Shaping a minibinder against the ATP synthase epsilon chain

A phenylalanine on one of the target's strands sits at the center of this site, with isoleucines, a tyrosine and a proline around it. The target is the ATP synthase epsilon chain from Candidatus Aminicenantes bacterium, and the binder is an 87-residue miniprotein. All structures here, and all verdicts on whether binding rises, falls or holds, come from computation rather than measurement.

Target sequence: MRRTDRIHLRVIAPGRFVLDEEVDEVLLPGLDGQIGILPGHRPLILGLGRGELFYRRGEKQNHLSLAGGYATISPREVIVFTDGTEEKKPAAAGD

Starting binder: SEEEEEERYAKIVEKAIAEIKRKLEKKGIYLDDDGELKRAKVDAEGMSEDDTLLVAMFFHLRKLLRRSPKEAAEFLREFQKLQAARR

Here is the predicted structure of the unmutated complex.
């Protein structure tokens, strides 16, 4: 049950394949505000602003700064196209 | 020269953009050059995941091309790796 409730998250930028991970949740910096993606989300194409991508696997929360771009969203997959990234340190639970 | 290399990168990317557009048109998906993806969200229900990805790539490559043909070409190479990884 729980193993089928994950999202395959990929992030690519010019010259760099930034992330390729299975995650429980993704928060994207959409142009109209942050949007949360859980497994099973309806298909979307999303414009992204400059901001933070958050993703979580279990209790491990991670951040990635995005310089804008686009995302494609489907029930088990999120793919992010961005102009650039800056990875941030993972936050411990409660940081 | 730097200008000749920039023109070569631009031609590679323009060709890829045109091929993406033609592939989508064969599937009945017609993209406006003024950019439907200027909206914050576009509903993709009824589209295959591959076609949805091509639509996003069409607009992202065009955006990058205006800024840097070299970066657009580098992104195109990463996209090709992505497509191979998704098979």
């Amino acid at each position: 049950m729980r193993r089928t409730d994950r999202i395959h998250l990929r992030v690519i930028a010019p010259g760099r394949f930034v992330l390729d991970e299975e995650v429980d949740e993704v928060l994207l910096p959409g142009l109209d505000g942050q949007i949360g993606i859980l497994p099973g989300h309806r298909p979307l194409i999303l414009g992204l602003g400059r901001g933070e991508l958050f993703y979580r696997r279990g209790e491990k929360q991670n951040h990635l700064s995005l310089a804008g771009g686009y995302a494609t969203i489907s029930p088990r997959e999120v793919i992010v196209f961005t102009d650039g990234t800056e990875e941030k340190k993972p936050a411990a639970a409660g940081d | 020269s730097e200008e000749e290399e920039e023109e070569r990168y631009a031609k590679i990317v323009e060709k890829a953009i045109a091929e993406i557009k033609r592939k989508l048109e064969k599937k009945g998906i017609y993209l406006d050059d003024d950019g439907e993806l200027k909206r914050a969200k576009v509903d993709a229900e009824g589209m295959s995941e591959d076609d949805t990805l091509l639509v996003a790539m069409f607009f992202h490559l065009r955006k990058l091309l205006r800024r840097s043909p070299k970066e657009a070409a580098e992104f195109l190479r990463e996209f090709q790796k992505l497509q191979a990884a998704r098979r």

The binder's second and third helices cover that central residue, target Phe81, while a short binder strand pairs with the target's backbone at Ile45. Each trial makes several swaps in the baseline, the best binder so far.

What happens with D43F, A56Q, F75W and L82H? Predicted affinity decreases sharply, and no reliable pose emerges. Binder Ala56, Phe75 and Leu82 all lie against target Phe81, whereas strand residue Asp43 only grazes the target. Bulkier or more polar side chains may disrupt that nonpolar cluster.

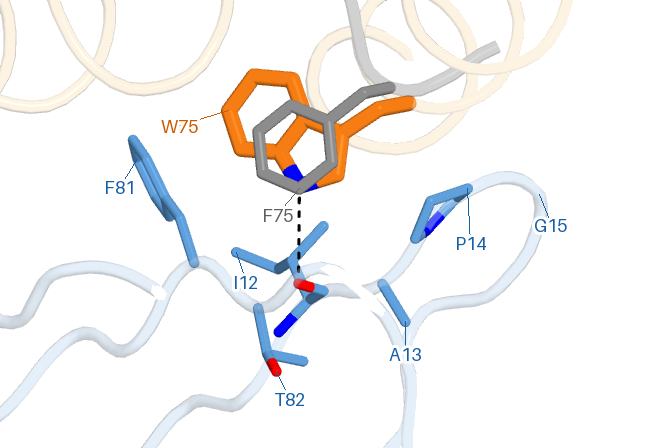
F75W near target Ile12, Pro14 and Phe81, with the old side chain gray, the new one orange and target residues blue. Only one of the repeated predictions is pictured each time, with dashes for its possible hydrogen bonds; the text counts only contacts that most of the models share.

How does the binder fare with L53S, F59M, E78V and R86K? It ranks far worse, and its placement is uncertain. In the baseline's helices, Leu53 covers target Ile79 and Phe81, Phe59 meets target Tyr70, Glu78 lies over target Ile12, and Arg86 pairs with target Glu77. Serine is too small and polar to replace leucine's packing, which is one plausible cause.

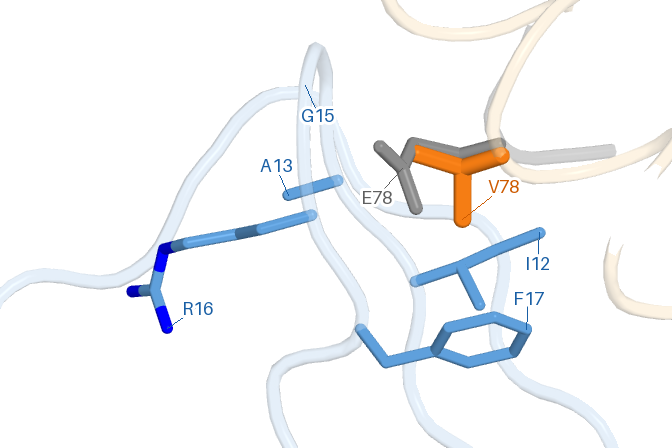
E78V beside target Ile12, Gly15 and Arg16.

What comes of L37A, E71N, E78D and L82V? The result is a large decrease in predicted affinity. In the binder's loop, Ala37 loses the contact leucine makes with target Tyr70. On the third helix, Asn71 still touches target Pro14, and Asp78 hydrogen-bonds to the backbone of target Gly15 and Arg16 but leaves Ile12. Binder Val82 no longer reaches target Arg10, Ile79 or Phe81. The shorter side chains appear to give up more than the new bonds return.

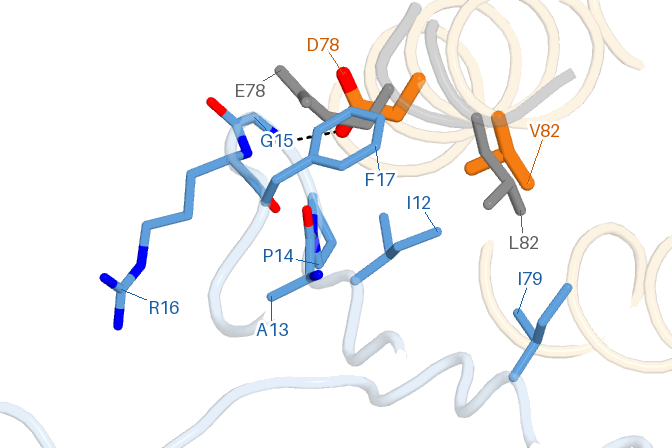
E78D and L82V near target Ile12, Gly15, Phe17 and Ile79.

Where do A40Y, K41F, D43R and L53N leave the design? It ranks far below the baseline. Binder Tyr40 touches target Leu46 but lacks alanine's backbone bond to target Gly47. The backbone bond to target Ile45 passes from binder Val42 to Phe41, and binder Ala44 loses its bond to target Pro43, suggesting that the strand has slipped. Binder Arg43 finds no steady partner, and Asn53 trades leucine's nonpolar packing for a hydrogen bond to target Thr72.

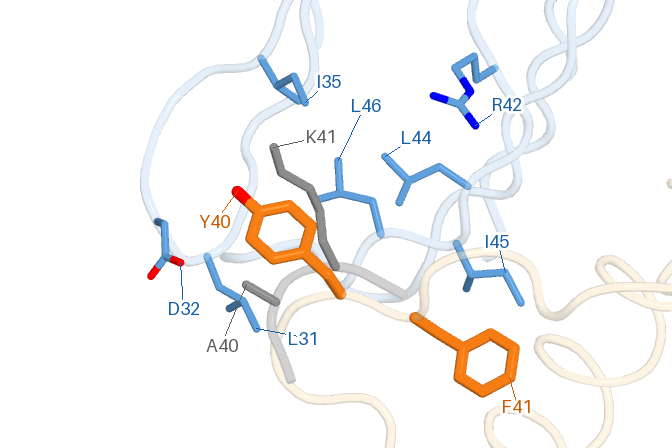
A40Y and K41F by target Asp32, Leu44, Ile45 and Leu46.

What do L37Y, E49Q, A56D and R86E do? Predicted affinity decreases steeply, with no dependable pose. The first two alter the binder's contacts with target Tyr70 and Ser74. A56D puts a charge where alanine meets target Phe81, and R86E replaces the salt-bridge partner of target Glu77 with another acid. Either charge could be costly.

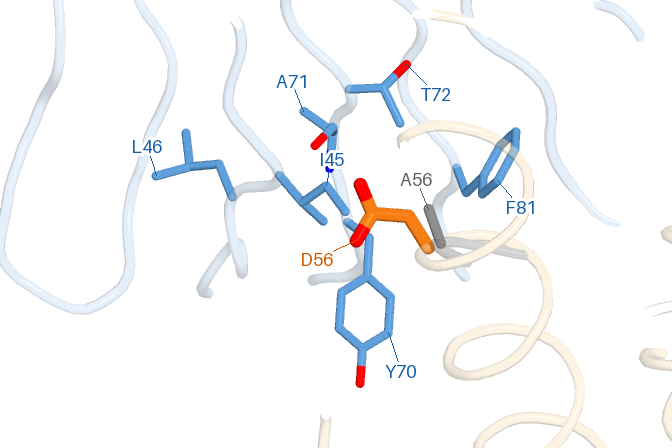
A56D near target Ile45, Tyr70 and Phe81, with the variant laid onto the earlier design's pose.

What is the effect of L37F, R39Y, A40L and M57Y? The variant ranks worse. In the binder's loop, Phe37 keeps target Tyr70 and adds Ile45, while Leu40 adds target Leu31 and preserves its backbone bond. Binder Tyr39, like arginine, has no lasting contact, and Tyr57 stays on target Phe81. Farther away, binder Phe75 loses target Ala13 and Pro14. That may matter, but the contacts give no clear explanation.

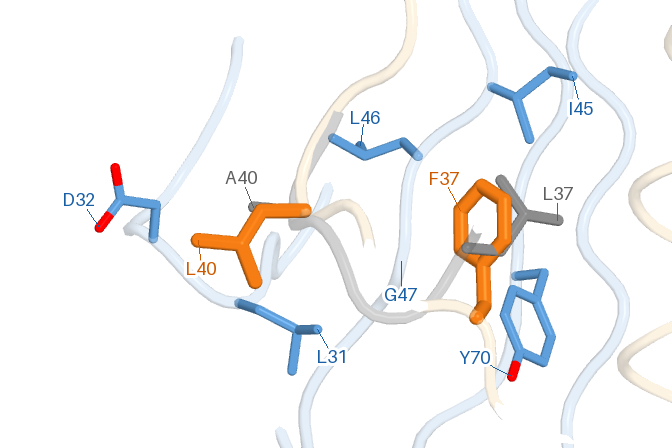
A40L and L37F among target Leu31, Asp32, Ile45 and Tyr70.

How do T52N, V55K, F75Y and E78A turn out? Predicted affinity decreases greatly, and the complex cannot be modelled with confidence. Binder Thr52 and Val55 normally rest on target Ile45, a poor neighbor for an amide or a charged amine. On the third helix, the swaps add a hydroxyl to the ring facing target Phe81 and trim the side chain over target Ile12. Their separate effects are unknown.

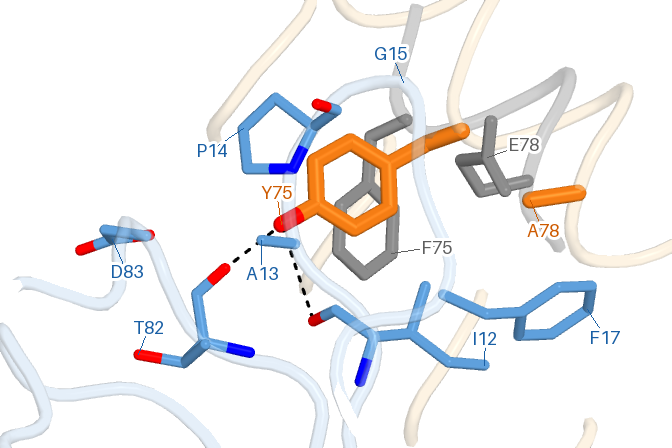
F75Y and E78A near target Ile12, Pro14 and Phe17.

What follows from L53D, E74N, E78Y and L82F? The design ranks much worse and has no trustworthy pose. Aspartate replaces the binder leucine lying on target Ile79 and Phe81, probably an expensive place to bury a charge. E74N alters a contact with target Pro14, and the two new rings may crowd each other around target Ile12.

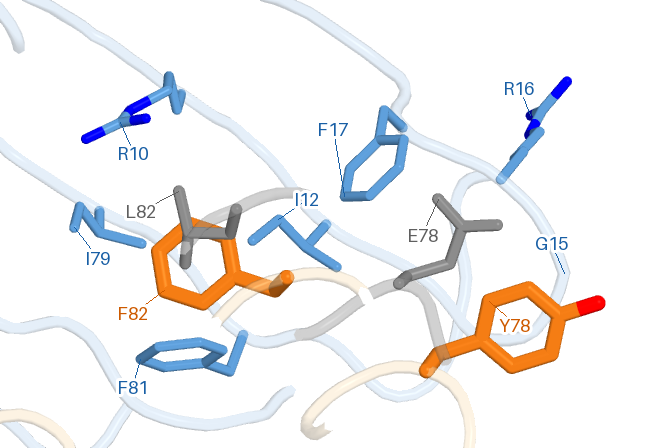
L82F and E78Y beside target Arg10, Ile12, Phe17 and Ile79.

How does the model respond to R39K, E49D, L64F and E74R? It predicts a large decrease in affinity and settles on no convincing pose. Binder Arg39 has no steady contact to lose, but Glu49 hydrogen-bonds to target Ser74, and Leu64 and Glu74 flank target Pro14. A shorter acid or crowding at the proline could be responsible, though the cause stays open.

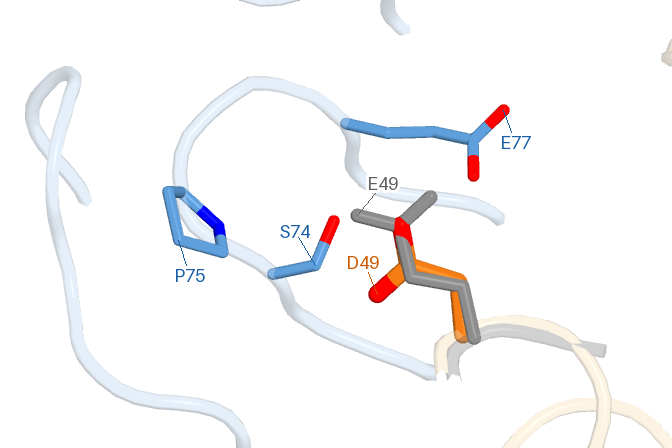
E49D next to target Ser74, Pro75 and Glu77.

What about E49Y, R67L, E78D and F79N? This set ranks far worse, with the binder's position unresolved. The swaps remove the glutamate bonded to target Ser74 and the arginine paired with target Asp83. They also shorten the side chain over target Ile12 and replace a ring on target Phe81 with an amide, so both polar and nonpolar contacts may suffer.

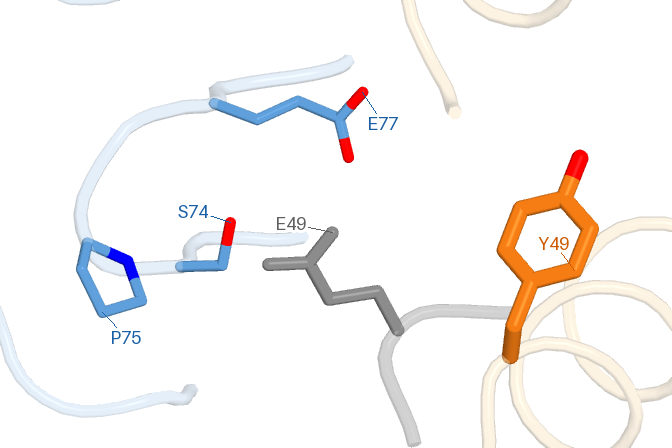
E49Y by target Ser74, Pro75 and Glu77, with the variant laid onto the earlier design's pose.

What results from K41E, A44E, L53T and R86K? Predicted affinity decreases by a wide margin. Binder Glu41 ends the like-charge pairing with target Arg42 but loses target Leu46, and Lys86 keeps the salt bridge to target Glu77. Binder Glu44 loses alanine's packing and backbone bond at target Pro43, the bond from binder Ala40 to target Gly47 also goes, and Thr53 only brushes target Ile79 and Phe81. The strand region and the helix both seem to loosen.

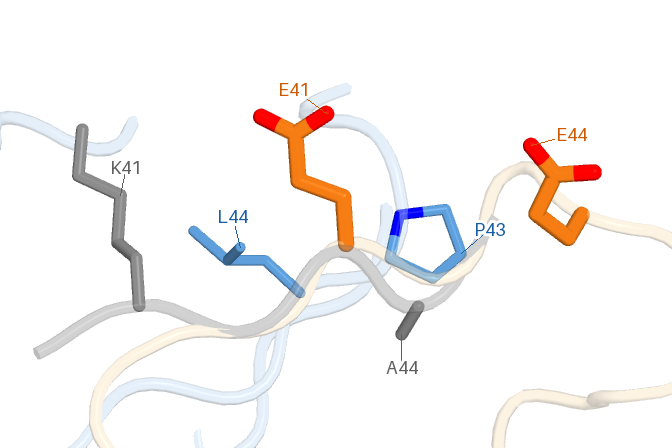
K41E and A44E near target Pro43 and Leu44, with the old binder laid onto the new pose.

How do E49N, K63G, E71V and F75W compare with the baseline? Together they rank far worse. Binder Trp75 keeps phenylalanine's partners and adds a hydrogen bond to the backbone of target Ile12, while Val71 stays on target Pro14. However, binder Asn49 loses the bond to target Ser74, Gly63 forfeits the salt bridge to target Asp83, and Leu64 and Leu82 come off target Pro14 and Phe81, respectively. These losses presumably outweigh the gains.

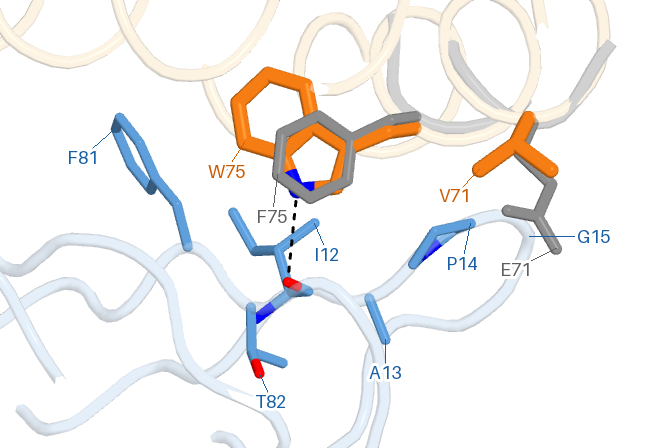
F75W and E71V near target Ile12, Pro14 and Phe81.

What happens with L37F, V42I, F59Y and E71R? Predicted affinity increases, and all four swaps enter the baseline. Binder Phe37 packs against target Gly47 as well as Tyr70, Tyr59 stays on that same tyrosine, and Ile42 preserves the backbone bond to target Ile45. Binder Arg71 keeps target Pro14 and adds a hydrogen bond to the backbone of target Asp83, where a positive charge plausibly fits better than glutamate. L37F also appeared in a set that ranked worse, so it cannot take the credit alone.

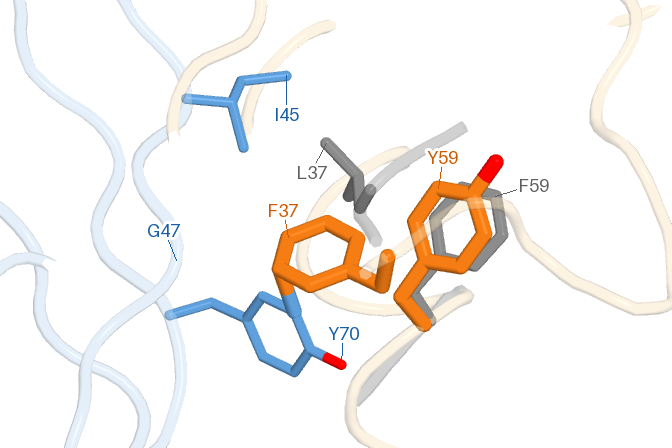
L37F and F59Y by target Ile45, Gly47 and Tyr70.

Where do E45S, T52A, M57G and E78L lead? The design ranks better, and these swaps are carried forward too. Binder Leu78 retains glutamate's contacts with target Ile12, Gly15 and Arg16 and adds Phe17, a largely nonpolar patch that should suit leucine. Binder Ala52 stays on target Ile45, which binder Ala44 and Met47 now also touch, perhaps because the smaller side chain leaves room. Binder Ser45, in a loop, remains marginal, and Gly57 gives up most of methionine's contact with target Phe81. No swap is tested separately.

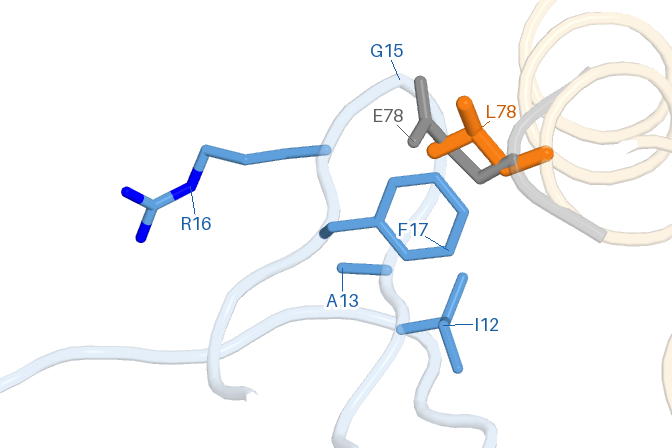
E78L beside target Ile12, Gly15, Arg16 and Phe17.

What do Y59L, F75Y, L82F and R86W bring? Predicted affinity decreases heavily. Binder Leu59 still meets target Tyr70, but Tyr75 exchanges target Ile12 for Ala13, and Phe82 gains target Ile12 and Phe17 while leaving Phe81. Binder Trp86 lies against target Arg10 and cannot form the salt bridge to Glu77. Binder Leu64 and Arg71 also lose target Pro14, suggesting that the bulkier third helix sits differently.

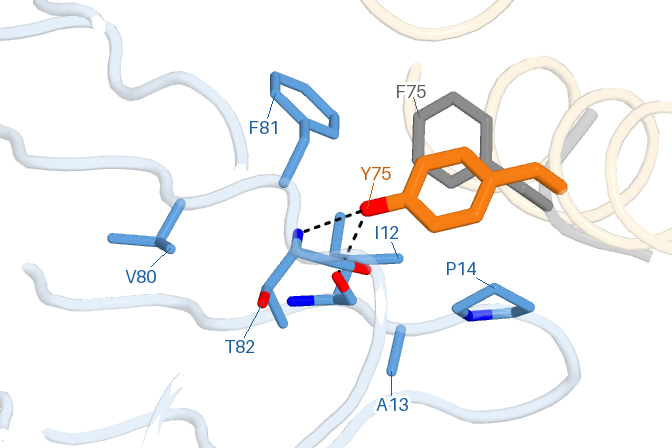
F75Y near target Ile12, Ala13, Pro14 and Phe81.

How does the design fare with F37V, I42V, A56F and G57I? It ranks far worse, and no credible pose is found. The valines shrink the binder side chains resting on target Tyr70 and Ile45, although Val42 served in the starting design. The other two swaps add bulk next to target Phe81, where a phenylalanine replacing alanine may simply not fit.

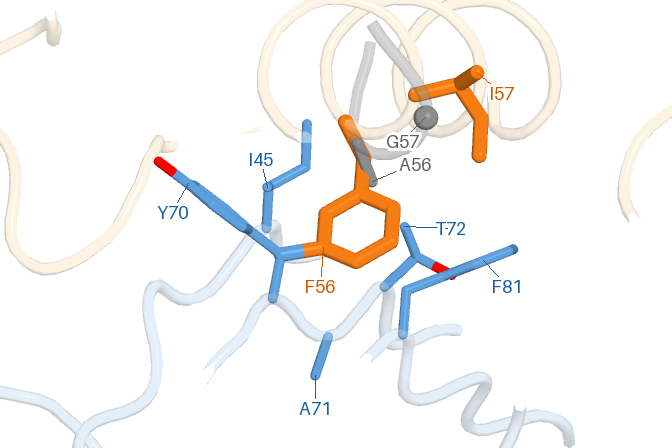
A56F and G57I near target Ile45, Tyr70 and Phe81.

The best design overall carries L37F, V42I, E45S, T52A, M57G, F59Y, E71R and E78L. It ranks better than the start, and its interface is predicted with confidence.

Final binder: SEEEEEERYAKIVEKAIAEIKRKLEKKGIYLDDDGEFKRAKIDASGMSEDDALLVAGFYHLRKLLRRSPKRAAEFLRLFQKLQAARR

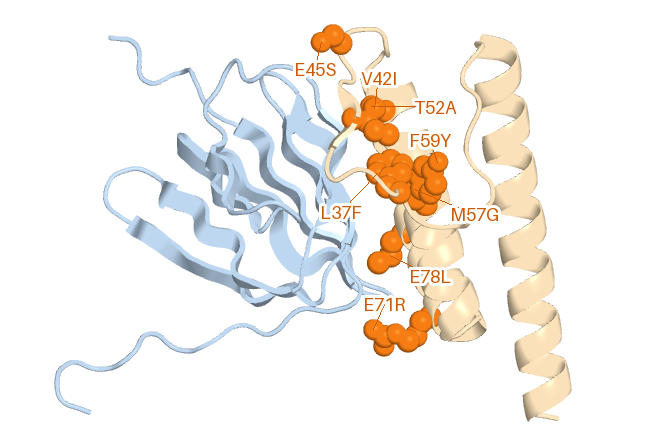
The whole final complex, with the target pale blue, the binder pale orange and side chains that differ from the start as orange spheres.

Because swaps come in groups, the lessons for single positions are inferences. The predictions favor a close nonpolar fit around target Phe81, made by binder Leu53, Ala56, Phe75, Phe79 and Leu82, with Leu78 extending it to target Ile12 and Phe17. They favor aromatic rings at binder positions 37 and 59 against target Tyr70, and aliphatic side chains at 42, 52 and 55 against target Ile45. Backbone bonds from binder Ala40, Ile42 and Ala44 hold the strand region in place.

At the rim, the predictions favor keeping binder Glu49 by target Ser74, Lys63, Arg67 and Arg71 by target Asp83, and Arg86 by target Glu77. They weigh against polar replacements for binder Leu53, anything larger than alanine at 56, larger rings at 75, departures from leucine at 82, and swaps that disturb the strand's backbone pairing.